Student: The target is profilin-1 from Caenorhabditis elegans: MSGWNAYIDTMTAAAPSIKRCAIVGAADGSVWARTEADNVFKASEEELKTFVALFNDVTQVPAKGADIEGVHYVVPRTEESLIFGKKENTGFFAVKTKSAVLIAVYEGPNEVAAQVRKAVESMQTYLNNAGY

The starting nanobody, numbered sequentially along its chain, is: EVQLVESGGGLVQPGGSLTLSCAASGFTFDDYALAWYRQAPGKKRELVAGISTGGDTVYKDSVKGRFTISRDNAKNSVYLQMNSLRAEDTAVYYCAAPSPEGYGFDYWGQGTLVTVSS

This is the structural model for those sequences.
Amino acid sequence: MSGWNAYIDTMTAAAPSIKRCAIVGAADGSVWARTEADNVFKASEEELKTFVALFNDVTQVPAKGADIEGVHYVVPRTEESLIFGKKENTGFFAVKTKSAVLIAVYEGPNEVAAQVRKAVESMQTYLNNAGY
Amino acid sequence: EVQLVESGGGLVQPGGSLTLSCAASGFTFDDYALAWYRQAPGKKRELVAGISTGGDTVYKDSVKGRFTISRDNAKNSVYLQMNSLRAEDTAVYYCAAPSPEGYGFDYWGQGTLVTVSS
């Protein structure tokens, strides 16, 4: 799993407004890689297991929102492989690949959100094409 | 065509209360989360409160306990009850809804001005 850290670096370099991010197993929420040190992605195993299970039926998510790192976000809407949430001047994007869920937590306005989404979806496409 | 029309703004003394209303049309109101944003002079718009389709809420930390967002799906309306108002709450308040193709709250009303001043 140490090679997965390069993908974390790629996403954070592509969208500097990303403050924390992680790559987790889609089946169980196991952490494959995450931001560390000064920007540790701090989500418990139980929280991540609950979070990735949201992708089993994304249509239910807008009704109750989502929790990441102990923070509750309103989810305006979803797409089949995409969940995003808002709280204050922060938000998250999460996308599902064949085997993983990519999660990015960011700060900033709507212009920043589009940049974050682009970075995360580019990695989603790359991982899907690589069979992950 | 999506329309969001805010009302209820005005001049109020510190410590006072206001209720903001937003009438929505042009979309299936029940299917979308809704939000109130505000923009103070020289500042960027910021999310103040959000409400999910199921009634769950999020708040900016500085307004938590003072502001309450609610929705009435029968009236296609969202409300912001603002109590214990402070000078820092002075702003134009916007009702906001997501677009089907956007990645945030992309539809906005014209806004309603709240001025908190003695």
């Amino acid at each position: 799993m140490s090679g997965w850290n390069a993908y974390i670096d790629t996403m954070t370099a592509a969208a500097p407004s990303i403050k924390r991010c992680a790559i987790v197993g889609a089946a169980d929420g196991s952490v494959w890689a995450r931001t560390e040190a000064d920007n540790v992605f701090k989500a418990s195993e139980e929280e991540l297991k609950t979070f990735v299970a949201l992708f089993n039926d994304v249509t239910q998510v807008p009704a109750k929102g989502a929790d990441i790192e102990g923070v509750h976000y309103v989810v305006p809407r979803t797409e089949e492989s995409l969940i995003f949430g808002k709280k204050e001047n922060t938000g998250f994007f999460a996308v599902k690949t064949k085997s993983a869920v990519l999660i990015a937590v960011y700060e900033g306005p709507n212009e920043v959100a589009a940049q974050v989404r682009k970075a995360v979806e580019s990695m989603q496409t790359y991982l899907n094409n690589a069979g992950y | 065509e999506v329309q969001l029309v805010e009302s209820g703004g005005g001049l109020v003394q510190p410590g006072g209360s206001l209720t903001l209303s937003c009438a929505a049309s042009g979309f299936t109101f029940d299917d979308y989360a809704l939000a109130w944003y505000r923009q103070a002079p020289g500042k960027k718009r910021e999310l103040v409160a959000g409400i999910s389709t199921g009634g769950d809420t999020v708040y900016k930390d500085s307004v938590k306990g003072r502001f309450t967002i609610s929705r009435d799906n029968a009236k296609n309306s969202v409300y912001l009850q603002m109590n214990s108002l402070r000078a820092e709450d002075t702003a134009v308040y916007y009702c906001a809804a997501p677009s089907p193709e956007g990645y945030g709250f992309d539809y906005w009303g014209q806004g309603t001005l709240v001025t908190v001043s003695s």

Tutor: However plausible, the structures and binding effects here are predictions, not measurements.

Student: Is the nanobody with A33G, T53S and K60M predicted to improve on the start?

Tutor: No, a step backward. Originally, binder A33 rests on target P76, T53 hydrogen-bonds to the backbone of target P62 and A63, and K60 forms a salt bridge with target E88. The new design cannot be placed reliably, so its contacts offer no explanation.

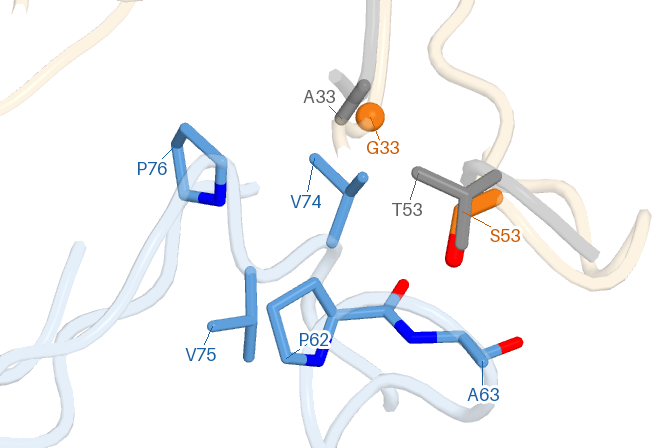
T53S and A33G near target P62, A63 and P76, with old side chains gray, new ones orange and target residues blue. Each close-up shows one of several predicted models, with close polar atoms joined by dashes; the text goes by what most predictions agree on, which may be fewer bonds.

Student: What's the likely effect of T53S, K60M and P100Y?

Tutor: Likely a loss in binding. The backbone of P100, in the binder's CDR3 loop, hydrogen-bonds to target R77 beforehand. The new arrangement is too uncertain to show which change hurts, and the start remains the running best.

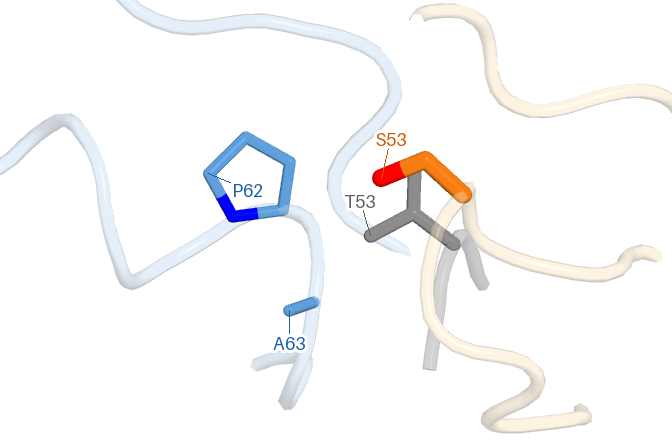
T53S beside target P62 and A63.

Student: Is predicted binding lower or higher after T53Y and K60M?

Tutor: Slightly higher, making this the running best. In CDR2, Y53 only grazes target P62 and A63, while framework M60 lies against target E88 without the salt bridge. New contacts may compensate: binder Y32 meets target R77, L47 meets target K86, and A33 bonds backbone to backbone with target P76.

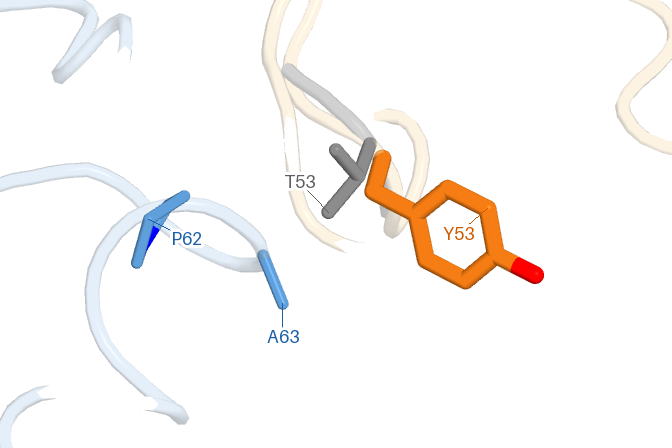
T53Y beside target P62 and A63.

Student: Do Y53T and G55D make this a better binder?

Tutor: Yes, in the predictions, and both carry forward. T53 recovers its hydrogen bonds to target P62 and A63, although the contacts just gained disappear. D55 finds no steady partner, so the smaller threonine's fit may be the reason, but neither change is isolated.

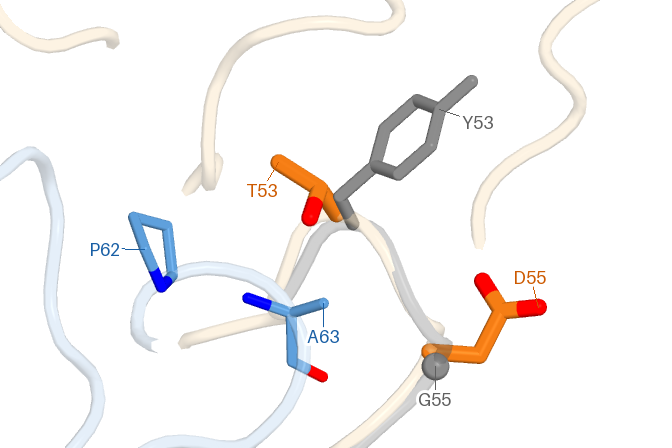
Y53T and G55D near target P62 and A63.

Student: Are T53S, D55G and Y103W predicted to improve on the running best?

Tutor: No, a large step backward. Binder Y103 nestles against target F93, A114 and R117. Tryptophan might be too bulky there, but with accompanying changes and no dependable structure, that is a guess.

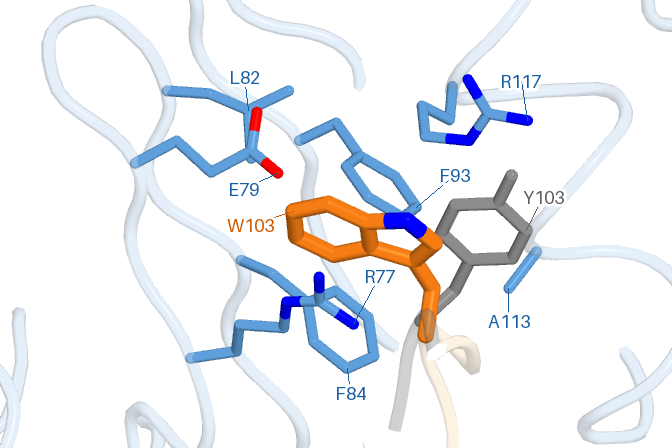
Y103W among target R77, F84, F93, A113 and R117.

Student: What's the likely effect of T53S, D55G and G102D?

Tutor: Likely a large loss in binding. S53 loses the hydrogen bonds to target P62 and A63, position 55 still has no steady contact, and D102 loses glycine's backbone bond to target R77. An acid near arginine sounds attractive, but glycine may allow a loop shape that aspartate disfavors. The blame could be shared.

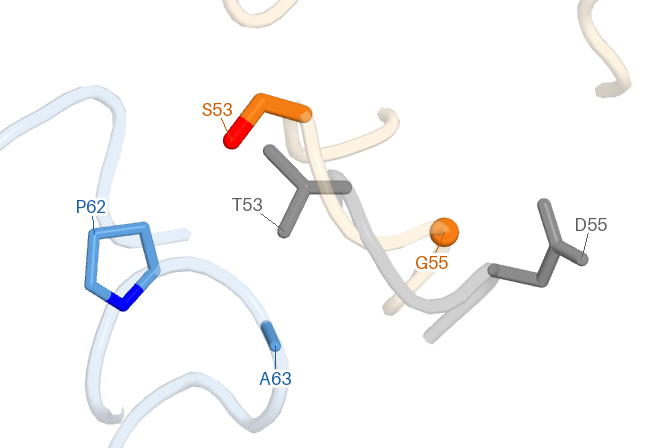
T53S and D55G near target P62 and A63.

Student: Is modelled binding lower or higher after D31T, L34M, I51V and S52G?

Tutor: Far higher, and all carry forward. In CDR1, T31 now brushes target P76, while position 34 still lacks a steady contact. V51, like isoleucine, skims target V74. G52 gives up serine's hydrogen bond and packing with target A63, yet binder Y32, A33 and L47 regain target R77, P76 and K86, respectively. Smaller side chains may let the binder settle closer, though no single change earns the credit.

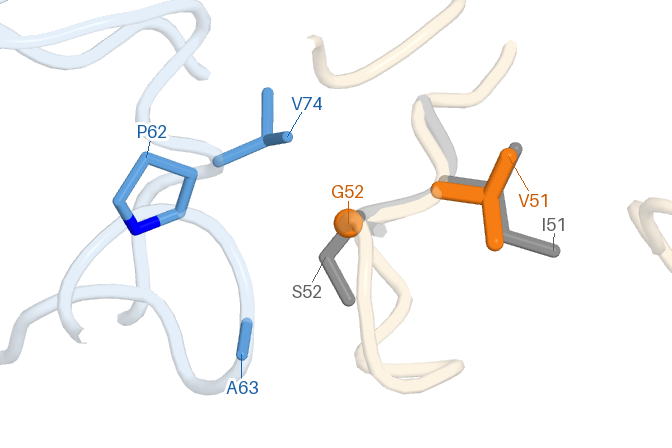
S52G and I51V near target P62, A63 and V74.

Student: Does P100D make this a better binder?

Tutor: No, it's predicted to be about the same, and isn't kept. Aspartate makes the same backbone hydrogen bond to target R77 as proline, suggesting that the side chain matters little here.

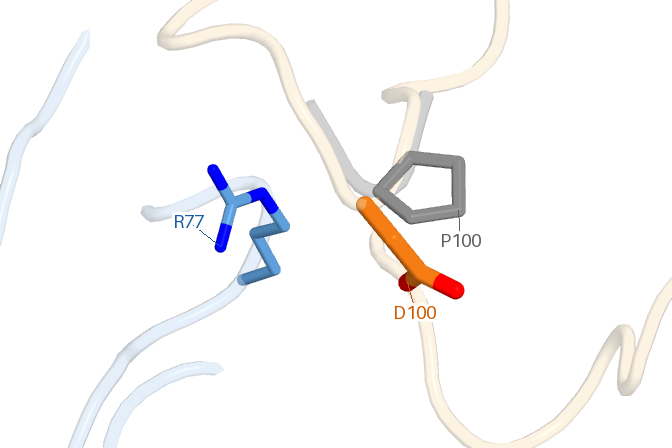
P100D beside target R77.

Student: Is the design with T53S and S99K a predicted improvement?

Tutor: No, a step backward. Both positions keep their contacts, so the cause is unclear. Elsewhere, alongside some new hydrogen bonds, binder Y103 leaves target F93, V58 leaves target K87, and binder K64 approaches that same lysine, where like charges may repel.

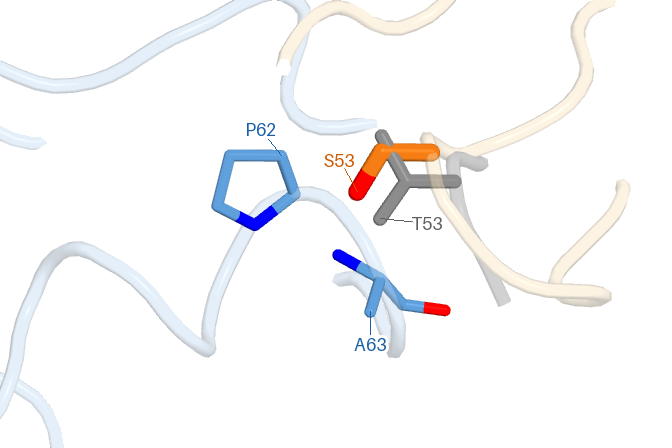
T53S beside target P62 and A63.

Student: What's the likely effect of S99K with P100D?

Tutor: Likely no real change, so the running best stands. K99 retains the backbone bond to target R77, while D100 slips to a glancing contact. New backbone bonds from binder Y59 to target K87 and binder E101 to target R117 may be offset by E101 nearing the target's negative E79.

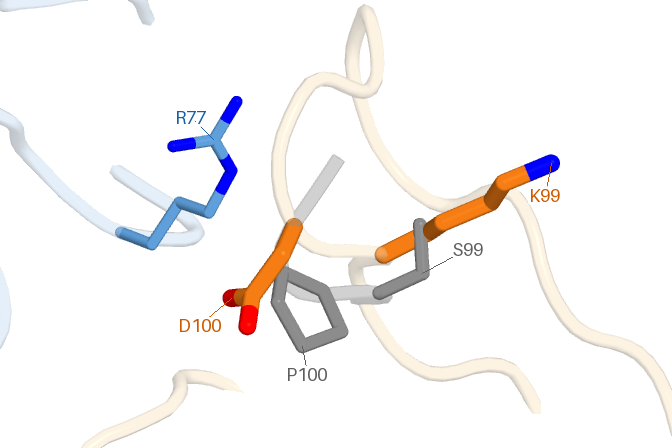
S99K and P100D beside target R77.

Student: Is expected binding lower or higher after S99K, P100D and E101S?

Tutor: Slightly higher, and this becomes the running best. The K99 and D100 backbones bond to target R77, and binder G102 gains a backbone bond to target R117. Only E101S separates this from the previous design. Serine hardly touches those arginines, so the benefit may come from removing a negative charge near target E79.

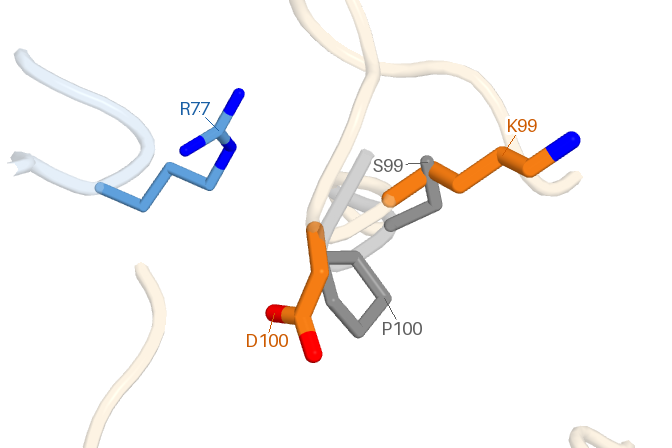
P100D and S99K beside target R77.

Student: Do T53S, K99R and S101T make a better binder?

Tutor: No, the prediction is much the same, and none is kept. S53 and R99 preserve the earlier contacts. T101 adds a backbone bond to target R117, perhaps balanced by binder K64 approaching target K87.

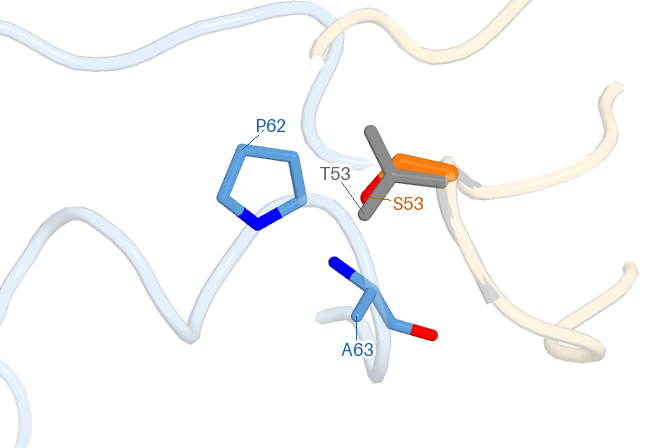
T53S near target P62 and A63.

Student: Is T53S alone predicted to improve on the running best?

Tutor: No, roughly equal, so threonine stays. Serine keeps the packing against target P62 and the hydrogen bonds to P62 and A63. Both side chains carry a hydroxyl, and threonine's extra methyl seems dispensable in this design.

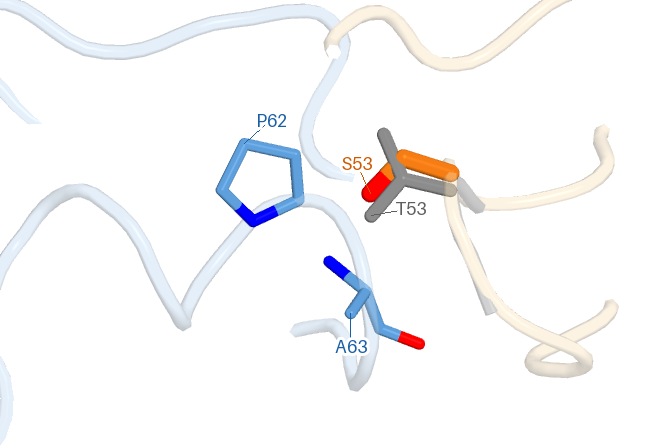
T53S next to target P62 and A63.

Student: What's the likely effect of G102Q?

Tutor: Likely a loss in binding. Glycine's backbone bonds to target R77 and R117. Glutamine holds and lies against R117 but releases R77, as do binder P98 and K99, although S101 picks it up. As with G102D, a side chain here seems to disturb the loop's fit around that arginine.

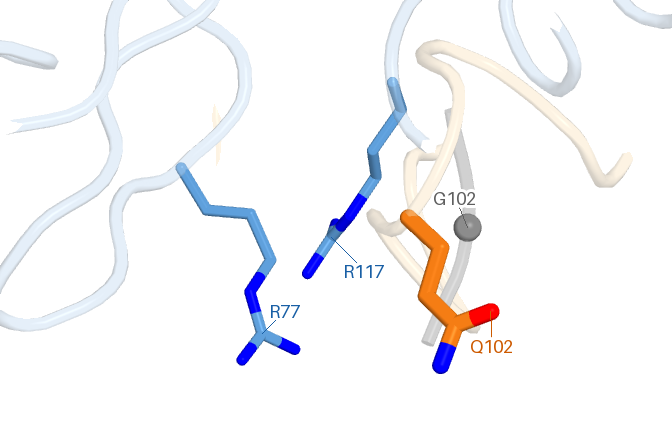
G102Q with target R77 and R117.

Student: Is computed binding lower or higher after D56W and K99Q?

Tutor: Lower. Binder D56 lies against target K64 and H72, hydrogen-bonding to the histidine. Tryptophan spreads onto target G65 and D67 and bonds to the target's Y73 backbone instead. Q99 keeps its bond to target R77, but binder F105 loses its bond to target N110. A small acid may suit this lysine and histidine patch better, though K99Q could contribute.

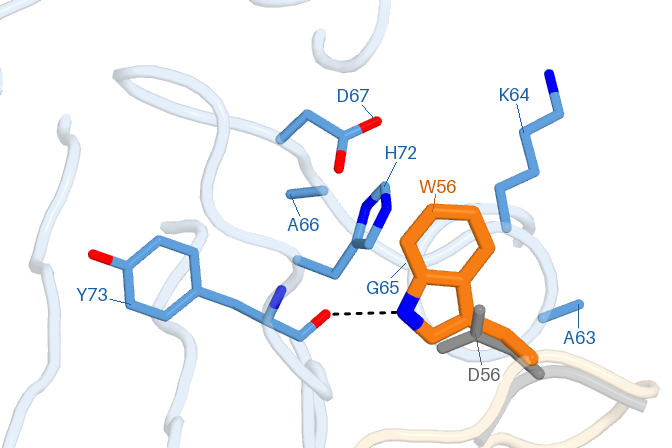
D56W among target K64, G65, D67, H72 and Y73.

Student: Do G54A and D55G make a better binder?

Tutor: No, predicted binding is essentially unchanged, and neither is kept. Alanine's methyl settles against target A63, which glycine only brushed, while G55 loses aspartate's faint touch there. These small shifts may cancel or simply matter little.

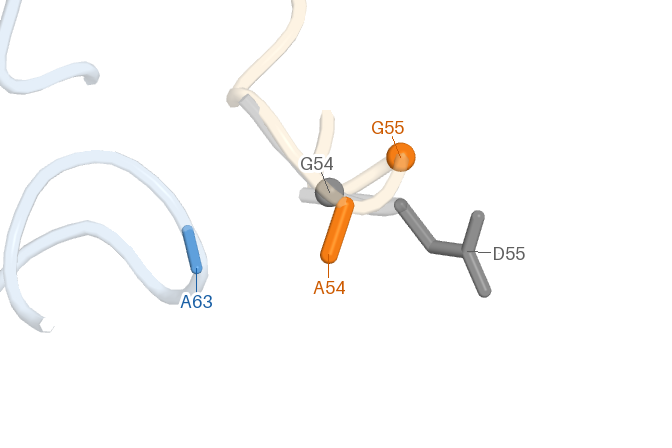
G54A and D55G beside target A63.

Student: Which design is best overall?

Tutor: The one carrying D31T, L34M, I51V, S52G, G55D, K60M, S99K, P100D and E101S. It has a confidently modelled interface and is predicted to bind far better than the start: EVQLVESGGGLVQPGGSLTLSCAASGFTFDTYAMAWYRQAPGKKRELVAGVGTGDDTVYMDSVKGRFTISRDNAKNSVYLQMNSLRAEDTAVYYCAAPKDSGYGFDYWGQGTLVTVSS

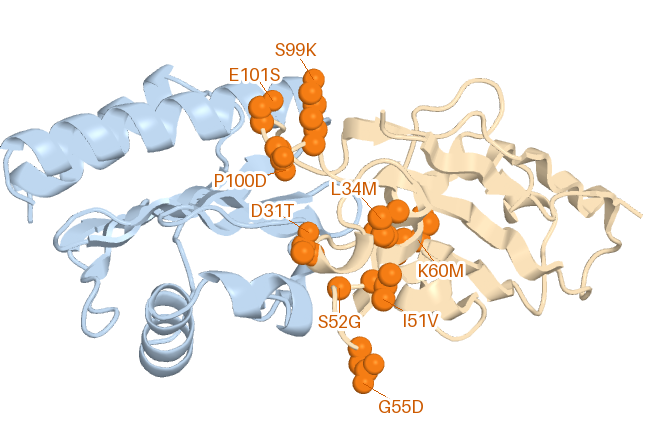
The final complex, with the target pale blue, the binder pale orange and side chains that differ from the start as orange spheres.

Student: What does this target want from a binder?

Tutor: The predictions favor a CDR3 that offers its backbone to target R77 and R117. Binder positions 99 and 100 keep those bonds to R77 with varied side chains, 101 slightly prefers a small neutral residue, and 102 does best as glycine.

They also favor nonpolar and aromatic packing: binder A33, V58, P98 and F105 across target V74 and P76, binder Y32 and Y103 against the target arginines, and framework L47 and M60 along target K86 to E88. In the binder's CDR2, the favored combination is compact, with valine at 51, glycine at 52, threonine or serine at 53 facing the target's P62 and A63 backbone, and aspartate at 56 beside target H72.

The predictions argue against a side chain at binder position 102 and, less certainly because other changes came along, against tryptophan at 56 or 103.